# Designing a minibinder for a DUF1540 protein

The target is a DUF1540 domain-containing protein from Actinomycetospora, or possibly one domain of it.

Target sequence: MTSMRELPTVQSCAATSCSYNEGSSCHAGAITVGGSACGTFVEISFRGGVEAGGLVGACHRSECKFNDKLECTASSVEIGQGADVADCLTYEAR

Starting binder: SSKKAKALIKAIVNVAYPNASEKDKSKLRKRIGDNFTYHVDRILSHEEKIENLSDKEIKKILIKIFKQFFKNADLEKLLKILQ

Computed backbone of the complex, before any changes:
């Protein structure tokens, strides 16, 4: 009856050049976040991904208040267009 | 080992994106490889870190990660690779 904690969803992603992005929704099964950016971002010649919406699978940004043992404890995250690629906008320093 | 990890990543990309060009597959192998490490690190952090994991425990971790990336039909193909 008790299940593992649900990973947070990617509420939206403004990095529309990413091949997993469709209509500001992420379809990359589970993303990773490292440094200040989404580590799953990719530009290939076709749309990738799965039918289900993306989850935040792992986050190495341990200074974020939502980070618990490399897992995000927020209910959902927003990914924005950053300086280089895609930034996690939900980040808050401890 | 490095050879086994590269073979696994290559198999994953071929199962998930069988018709992609080699150029696109190369980008995907790099990205998926990097991301796979992050997913493993997360899972191990929550499993009370075990230094001497058995082959069976490692396979369970890999199956959990595959379920997050792939459709059920693709999962069956990938699970055969793990034996």
């Amino acid at each position: 009856m008790t299940s593992m904690r649900e990973l947070p969803t990617v509420q939206s992603c403004a990095a529309t050049s990413c091949s997993y992005n469709e209509g500001s929704s992420c379809h990359a099964g589970a993303i990773t976040v490292g440094g200040s950016a989404c580590g799953t971002f990719v530009e290939i010649s076709f749309r990738g991904g799965v039918e289900a919406g993306g989850l935040v699978g792992a986050c190495h940004r341990s200074e974020c208040k939502f980070n618990d043992k490399l897992e995000c404890t927020a209910s959902s995250v927003e990914i924005g267009q950053g300086a280089d690629v895609a930034d996690c906008l939900t980040y808050e320093a401890r | 080992s490095s050879k086994k990890a590269k073979a696994l990543i290559k198999a994953i990309v071929n199962v998930a994106y069988p018709n992609a060009s080699e150029k696109d597959k190369s980008k995907l192998r790099k990205r998926i490889g990097d991301n796979f490490t992050y997913h493993v690190d997360r899972i191990l952090s929550h499993e009370e870190k075990i230094e001497n994991l058995s082959d069976k425990e490692i396979k369970k971790i890999l199956i959990k990660i595959f379920k997050q990336f792939f459709k059920n039909a693709d999962l069956e193909k990938l699970l055969k690779i793990l034996q």

Every structure and binding outcome here is a computed prediction, with nothing measured in the laboratory.

## Step 1

Q: What does Val40Ala + Gln68Glu + Lys71His do to the starting binder?

A: It is predicted to strengthen binding, and the variant becomes the working design. In binder helix 3, Gln68 only grazes the target, whereas Glu68 packs against target Ala30 and hydrogen-bonds to Thr32. That bond plausibly helps, though the changes are not tested separately. Binder position 40 has no stable contact either way, and His71 just brushes target Gly49 and Val50.

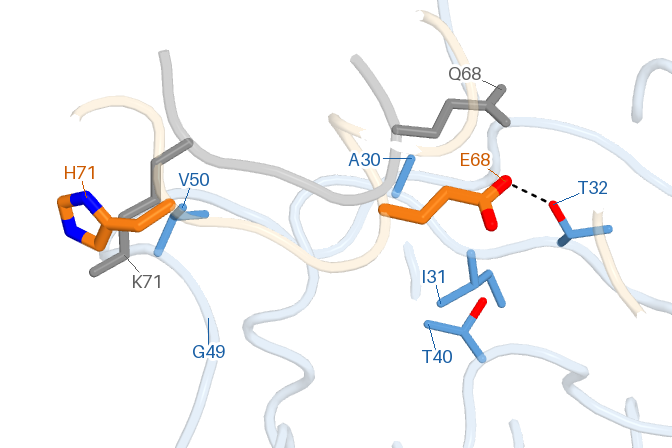
Gln68Glu and Lys71His near target Ala30, Thr32 and Val50, with old side chains gray, new ones orange and target residues blue. Throughout, dashed lines are the polar contacts of just the one model drawn; the description keeps to bonds found in a majority of the models.

## Step 2

Q: How does Lys27Arg + Arg31Val + Asp41Ile + Glu68Ala compare?

A: It ranks worse, so the working design stays. In binder helix 2, Arg27 keeps lysine's contacts, but Val31 loses the hydrogen bond to target Phe41's backbone and Ile41 loses the one to target His60. Ala68 gives up target Thr32, though its backbone bonds to Gly29. The pose shifts, perhaps because three polar anchors become nonpolar.

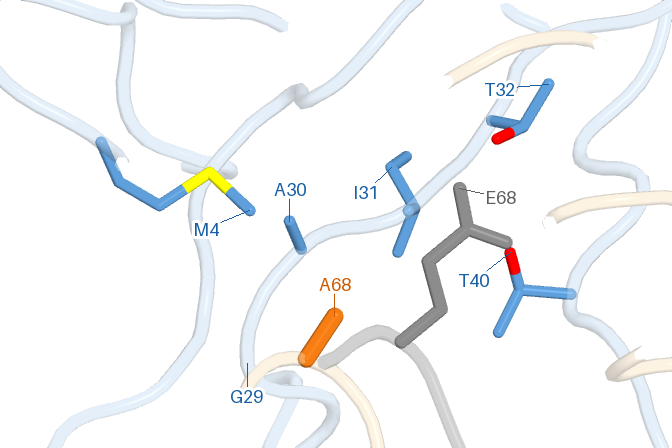
Glu68Ala near target Gly29, Ala30 and Thr32.

## Step 3

Q: What follows from Ala20Tyr + Asp24Val + Phe69Asn + His71Trp?

A: Binding is predicted to weaken greatly, and the variant is dropped. No reliable complex emerges, so explanations rest on the old contacts. Valine cannot reproduce binder Asp24's hydrogen bonds to target Ser45, and asparagine lacks the ring that binder Phe69 lays against target Tyr20 and Thr40.

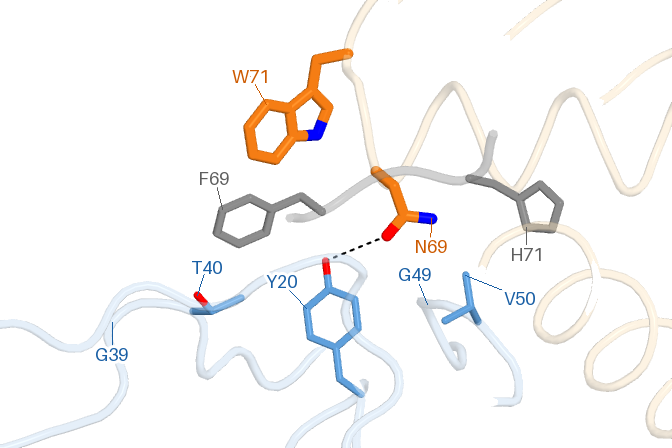
Phe69Asn and His71Trp with target Tyr20, Thr40 and Val50.

## Step 4

Q: Where does Lys27Phe + Arg31Val + Glu68Arg rank?

A: Far below the working design, which is retained. The binder's placement becomes uncertain. Its Lys27 and Arg31 normally donate hydrogen bonds to the backbone of target Glu43 and Phe41, which phenylalanine and valine side chains cannot do. Arg68 also reverses the charge beside target Thr32.

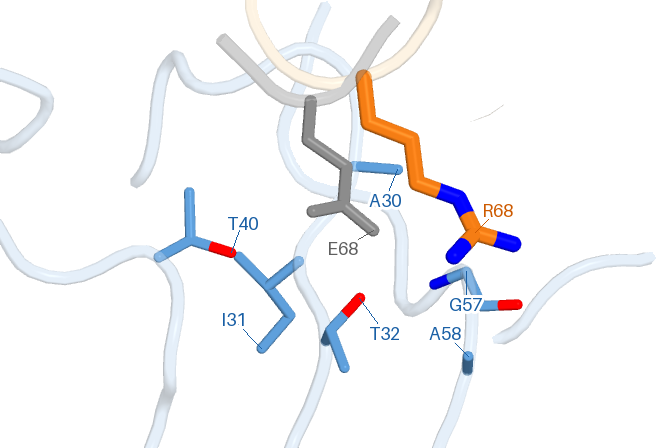
Glu68Arg overlaid on the earlier pose, near target Ala30 and Thr32.

## Step 5

Q: What is the effect of Asp24Glu + Asn35Tyr + Tyr38Trp?

A: It is expected to reduce affinity sharply and is discarded. No dependable pose is found. In the working design, binder Asn35 fits against target Thr32 and Gly39 and hydrogen-bonds to Thr40, while binder Tyr38 lies on target Thr32, Gly34 and His60. Enlarging both may crowd this patch.

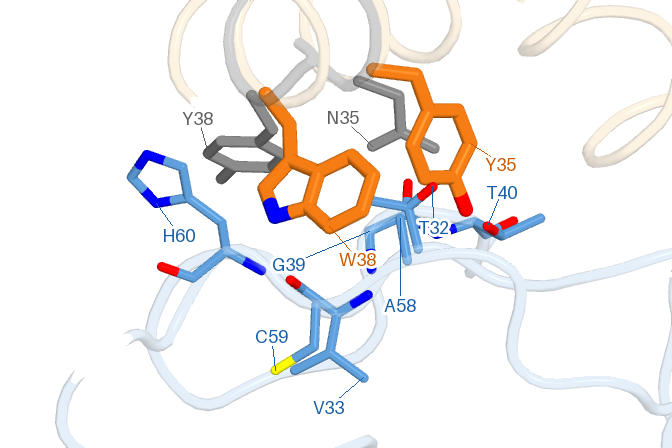
Tyr38Trp and Asn35Tyr overlaid on the earlier pose, near target Thr32, Thr40 and His60.

## Step 6

Q: How does Asp24Glu + Asn35Thr + Tyr38Ala + Glu68Asp fare?

A: It is far inferior by the score, leaving the working design in place. The model cannot place it confidently. Binder positions 35, 38 and 68 all touch target Thr32, and their smaller replacements may fall short. Together with step 5, this suggests the patch needs a close fit.

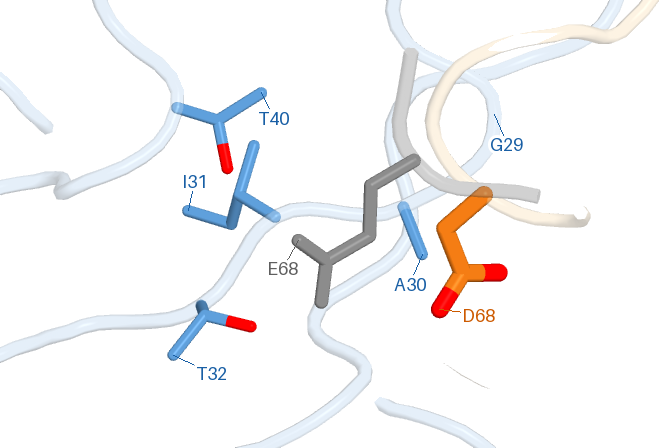
Glu68Asp overlaid on the earlier pose, near target Ala30 and Thr32.

## Step 7

Q: What happens with Lys27Arg + Arg31Leu + Phe70Leu?

A: The ranking is about level, so the working design stays. Binder Arg27 preserves the bond to target Glu43's backbone and the packing on Ile44. Leu31 loses the bond to target Phe41 but packs against Thr40 and Val42, which may compensate as the pose shifts. Binder position 70 loses only a glancing contact with target Val50.

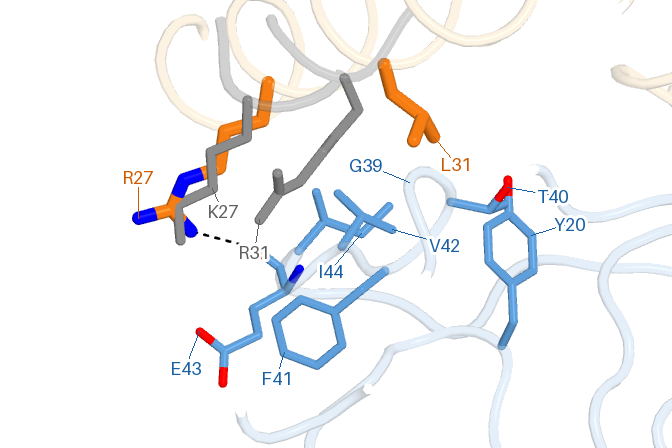
Arg31Leu and Lys27Arg beside target residues Thr40 through Ile44.

## Step 8

Q: How does the binder respond to Tyr17Glu + Leu28His + Asn35Asp + Lys64Arg?

A: It ranks much worse, and the changes are set aside. No trustworthy pose remains. Binder Tyr17 normally rests on target Phe46, and Leu28 on target Val42 and Ile44, greasy surfaces that probably suit polar replacements poorly. Asp35 also exchanges a neutral amide for a charge beside target Thr40.

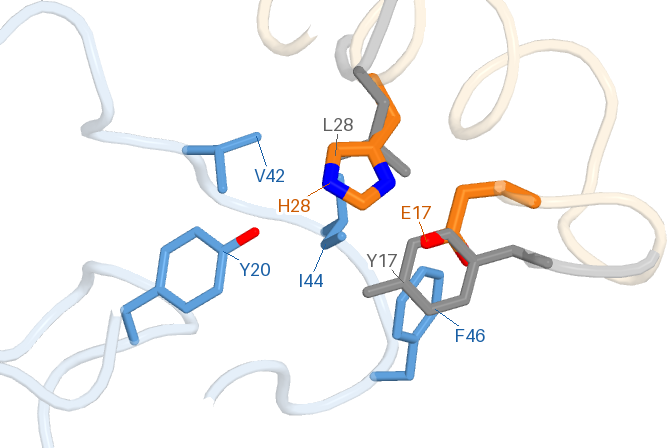
Leu28His and Tyr17Glu with target Val42, Ile44 and Phe46.

## Step 9

Q: What comes of Ala11Glu + Arg31Lys + Ser45Leu + His71Ser?

A: The set is expected to enhance affinity greatly and is carried forward. Binder Ser45 has no steady partner, whereas Leu45 packs against target Lys69 and Leu70. Neighboring binder His46 gains hydrogen bonds to target Lys69's backbone and Glu71. Nonpolar packing at this end of helix 2 is a likely contributor, although it is not isolated. Binder Lys31 keeps arginine's contacts with target Phe41 and Val42, while Glu11 and Ser71 make little or no contact.

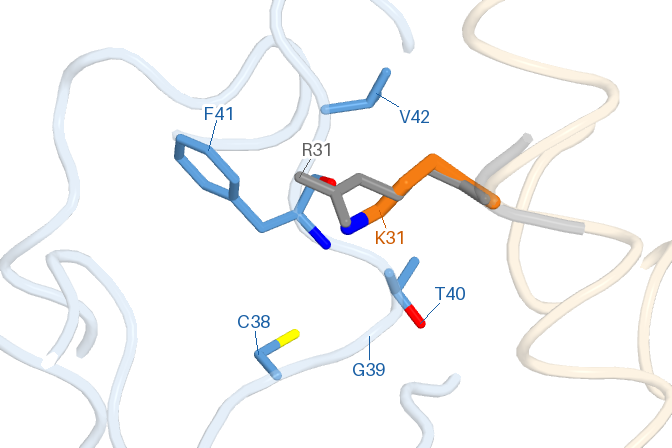
Arg31Lys beside target Phe41 and Val42.

## Step 10

Q: What does Tyr38Ala + Glu68Asp + Phe69His do?

A: It is predicted to weaken binding substantially and is not kept. Binder Ala38 retains target Thr32 but loses Gly34 and His60. The shorter Asp68 contacts target Gly29 and no longer bonds to Thr32 or Thr40. His69 hydrogen-bonds to target Tyr20 but stops packing on Thr40. Reduced reach could explain the result.

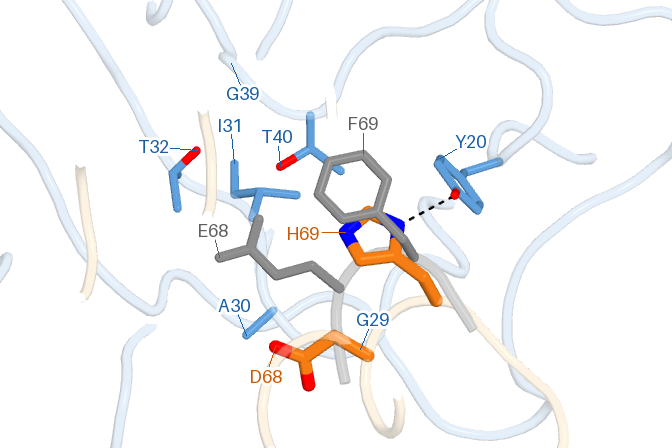
Glu68Asp and Phe69His near target Tyr20, Gly29, Thr32 and Thr40.

## Step 11

Q: How does Glu51Lys + Lys64Ile + Leu75Gln compare?

A: It is superior by the score and becomes the working design. None of these binder positions, in a loop and helices 3 and 4, steadily touches the target before or after. Elsewhere, binder Glu68 gains a backbone bond to target Gly29, while Lys67 loses one to target Ala30 and Leu28 leaves target Ile44. The contacts do not explain the gain.

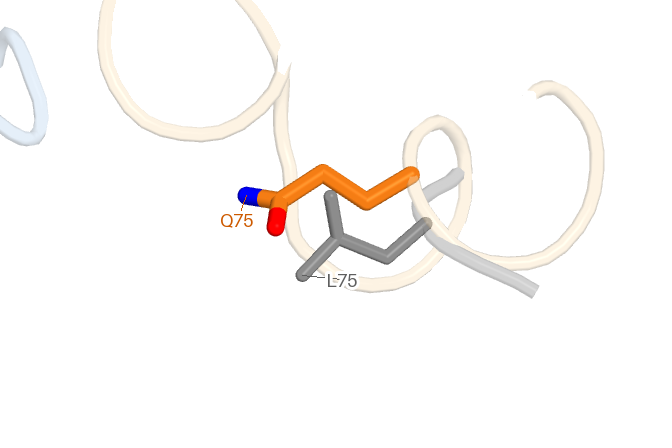
Leu75Gln, with no target residue close enough to draw.

## Step 12

Q: What results from Leu45Pro + Phe69Leu + Phe70Gln + Asn72Ala?

A: The variant ranks far worse and is dropped. Binder Pro45 loses the packing on target Lys69 and Leu70, and proline may distort the helix. Binder Leu69 keeps target Tyr20 but loses Thr40. Gln70 adds hydrogen bonds to the backbone of target His27 and Glu51, evidently too little to offset the losses.

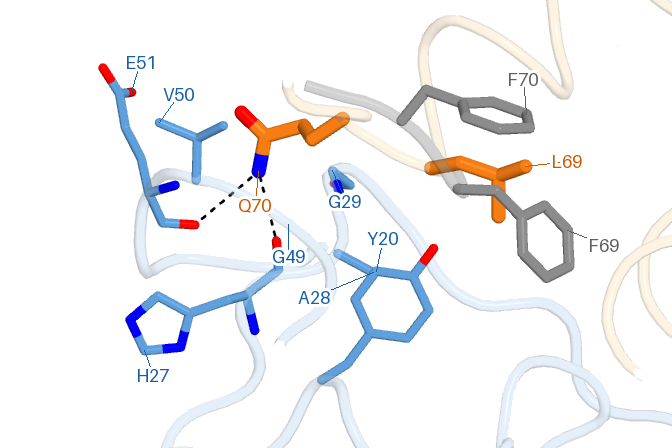
Phe70Gln and Phe69Leu near target Tyr20, His27 and Glu51.

## Step 13

Q: Where does Tyr17Gly + Lys31Trp + Asn35Gln leave the binder?

A: Its expected affinity falls steeply, so the working design stands. The complex cannot be modelled with confidence. Binder Gly17 has no side chain to cover target Phe46, Trp31 puts a rigid ring where lysine reaches target Phe41's backbone, and Gln35 may be too long for the bond to target Thr40.

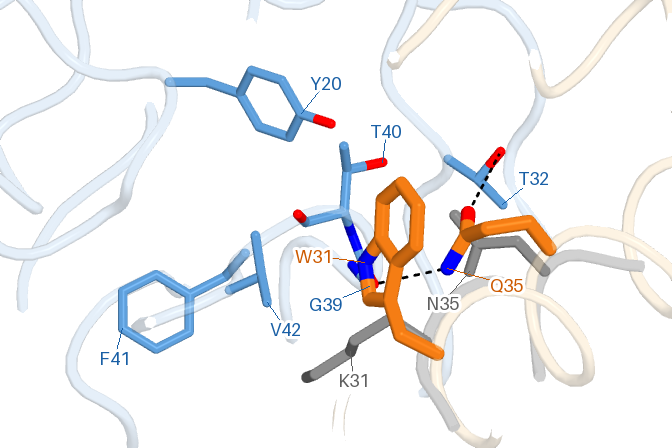
Lys31Trp and Asn35Gln with target Thr32, Thr40 and Phe41.

## Step 14

Q: What is the outcome of Asp24Tyr + Asn35Val + His39Phe?

A: It is much inferior by the score and is discarded. No convincing pose appears. Binder Asp24, Asn35 and His39 normally hydrogen-bond to target Ser45, Thr40 and Thr32, respectively. Larger or nonpolar replacements probably leave those hydroxyl groups without well-placed partners.

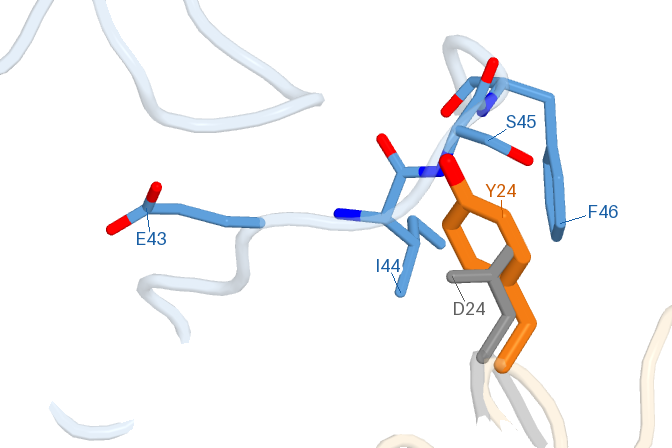
Asp24Tyr overlaid on the earlier pose, beside target Ile44, Ser45 and Phe46.

## Step 15

Q: How does Tyr17Leu + Arg42Tyr + Leu45Gln perform?

A: Binding is predicted to weaken greatly, and the working design is retained. Binder Leu17 still packs on target Phe46. However, Tyr42 keeps only target Leu70, losing arginine's salt bridge to Glu71 and packing on Ala58. Binder Gln45 has no stable contact. Losing both charge pairing and nonpolar packing here is a plausible cause.

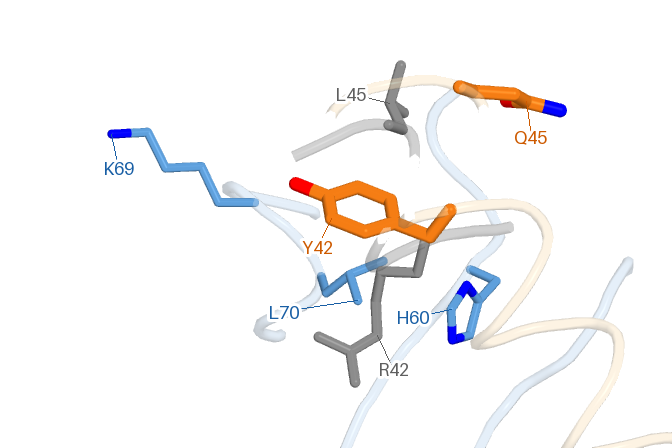
Arg42Tyr and Leu45Gln near target His60, Lys69 and Leu70, with the old binder overlaid on the new pose.

## Step 16

Q: What follows from Lys31Asn + Asn35Val + Glu68Pro?

A: It ranks much worse and is set aside. The pose is unreliable. Binder Asn31 may be too short to reach target Phe41, and Val35 cannot make asparagine's bond to target Thr40. Pro68 lacks both a carboxylate and a backbone NH, threatening the bonds to target Thr32 and Gly29.

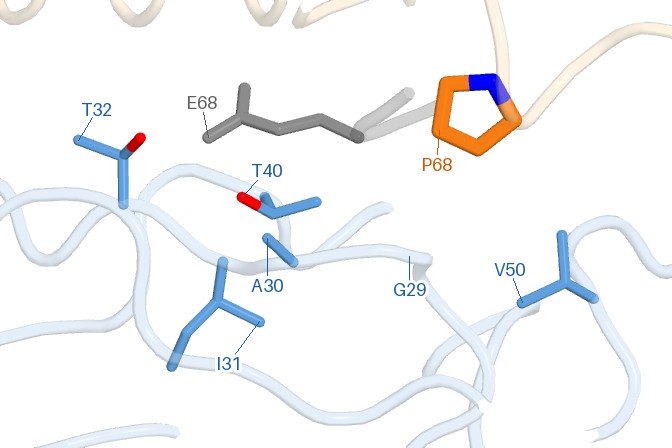
Glu68Pro overlaid on the earlier pose, near target Gly29, Ala30 and Thr32.

## Step 17

Q: What does Tyr17Phe + Lys31Glu + Arg42Glu + Phe70Leu do?

A: It is expected to reduce affinity greatly, so nothing is carried forward. No well-defined complex forms in the model. Two charge reversals are the likeliest causes: binder Glu42 would repel target Glu71, arginine's salt-bridge partner, and binder Glu31 cannot donate lysine's hydrogen bond to target Phe41.

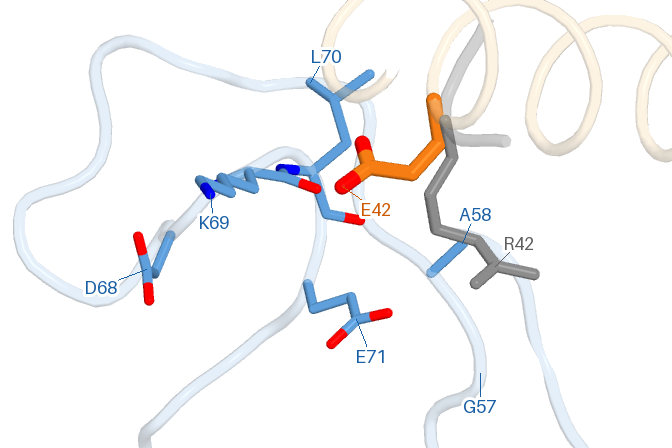
Arg42Glu overlaid on the earlier pose, near target Ala58, Leu70 and Glu71.

## Step 18

Q: How does Asp24Glu + Asp41Leu + Phe69Arg fare?

A: It is far inferior by the score and is not adopted. Binder Glu24 keeps the hydrogen bonds to target Ser45 but loses packing on Ser45 and Phe46. Leu41 touches target His60 without bonding to it. Binder Arg69 retains phenylalanine's contacts and adds a bond to target Tyr20, but binder Asn35 loses its packing on target Thr32 and Gly39. The fit may loosen in several places at once.

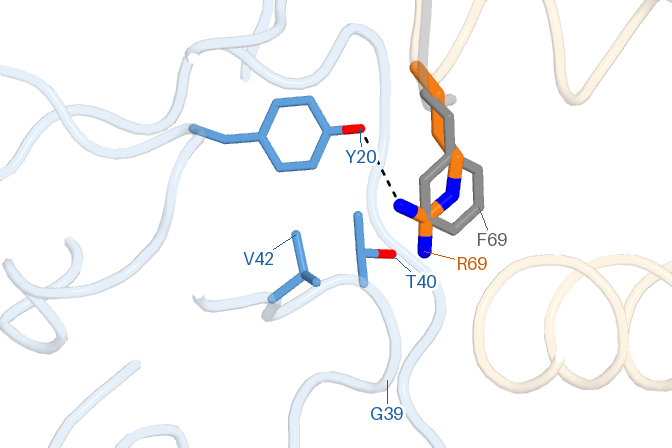
Phe69Arg near target Tyr20 and Thr40.

## What the target wants

The best design comes from step 11 and includes the changes from steps 1 and 9. It ranks far better than the start, with a confidently predicted interface.

Final binder: SSKKAKALIKEIVNVAYPNASEKDKSKLRKKIGDNFTYHADRILLHEEKIKNLSDKEIKKILIIIFKEFFSNADQEKLLKILQ

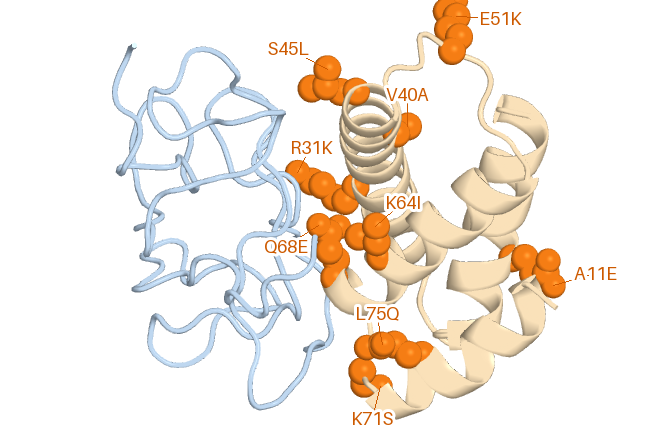
The final complex, with the target pale blue, the binder pale orange and side chains that differ from the start as orange spheres.

Every step combines changes, so preferences at single positions are inferences. The predictions favor a binder whose helix 2 lies along the target's loops, with closely fitting polar residues: Asp24 for target Ser45, Asn35 for target Thr40, His39 for target Thr32 and Asp41 for target His60. Every variant replacing Asp24 or Asn35 ranks far worse. Long, positive side chains at binder positions 27 and 31 suit the backbone of target Glu43 and Phe41, though leucine at 31 appears tolerable.

At the helix's far end, the predictions favor binder Arg42 and His46 facing target Glu71, and nonpolar Leu45 against target Lys69 and Leu70. In helix 3, they favor Glu68 reaching target Thr32. Binder rings supply further packing: Tyr17 on target Phe46, Tyr38 on target Thr32 and His60, and Phe69 on target Tyr20 and Thr40.

They disfavor acidic residues at binder positions 31 and 42, proline at 45 or 68, and resizing the side chains around target Thr32 and Thr40.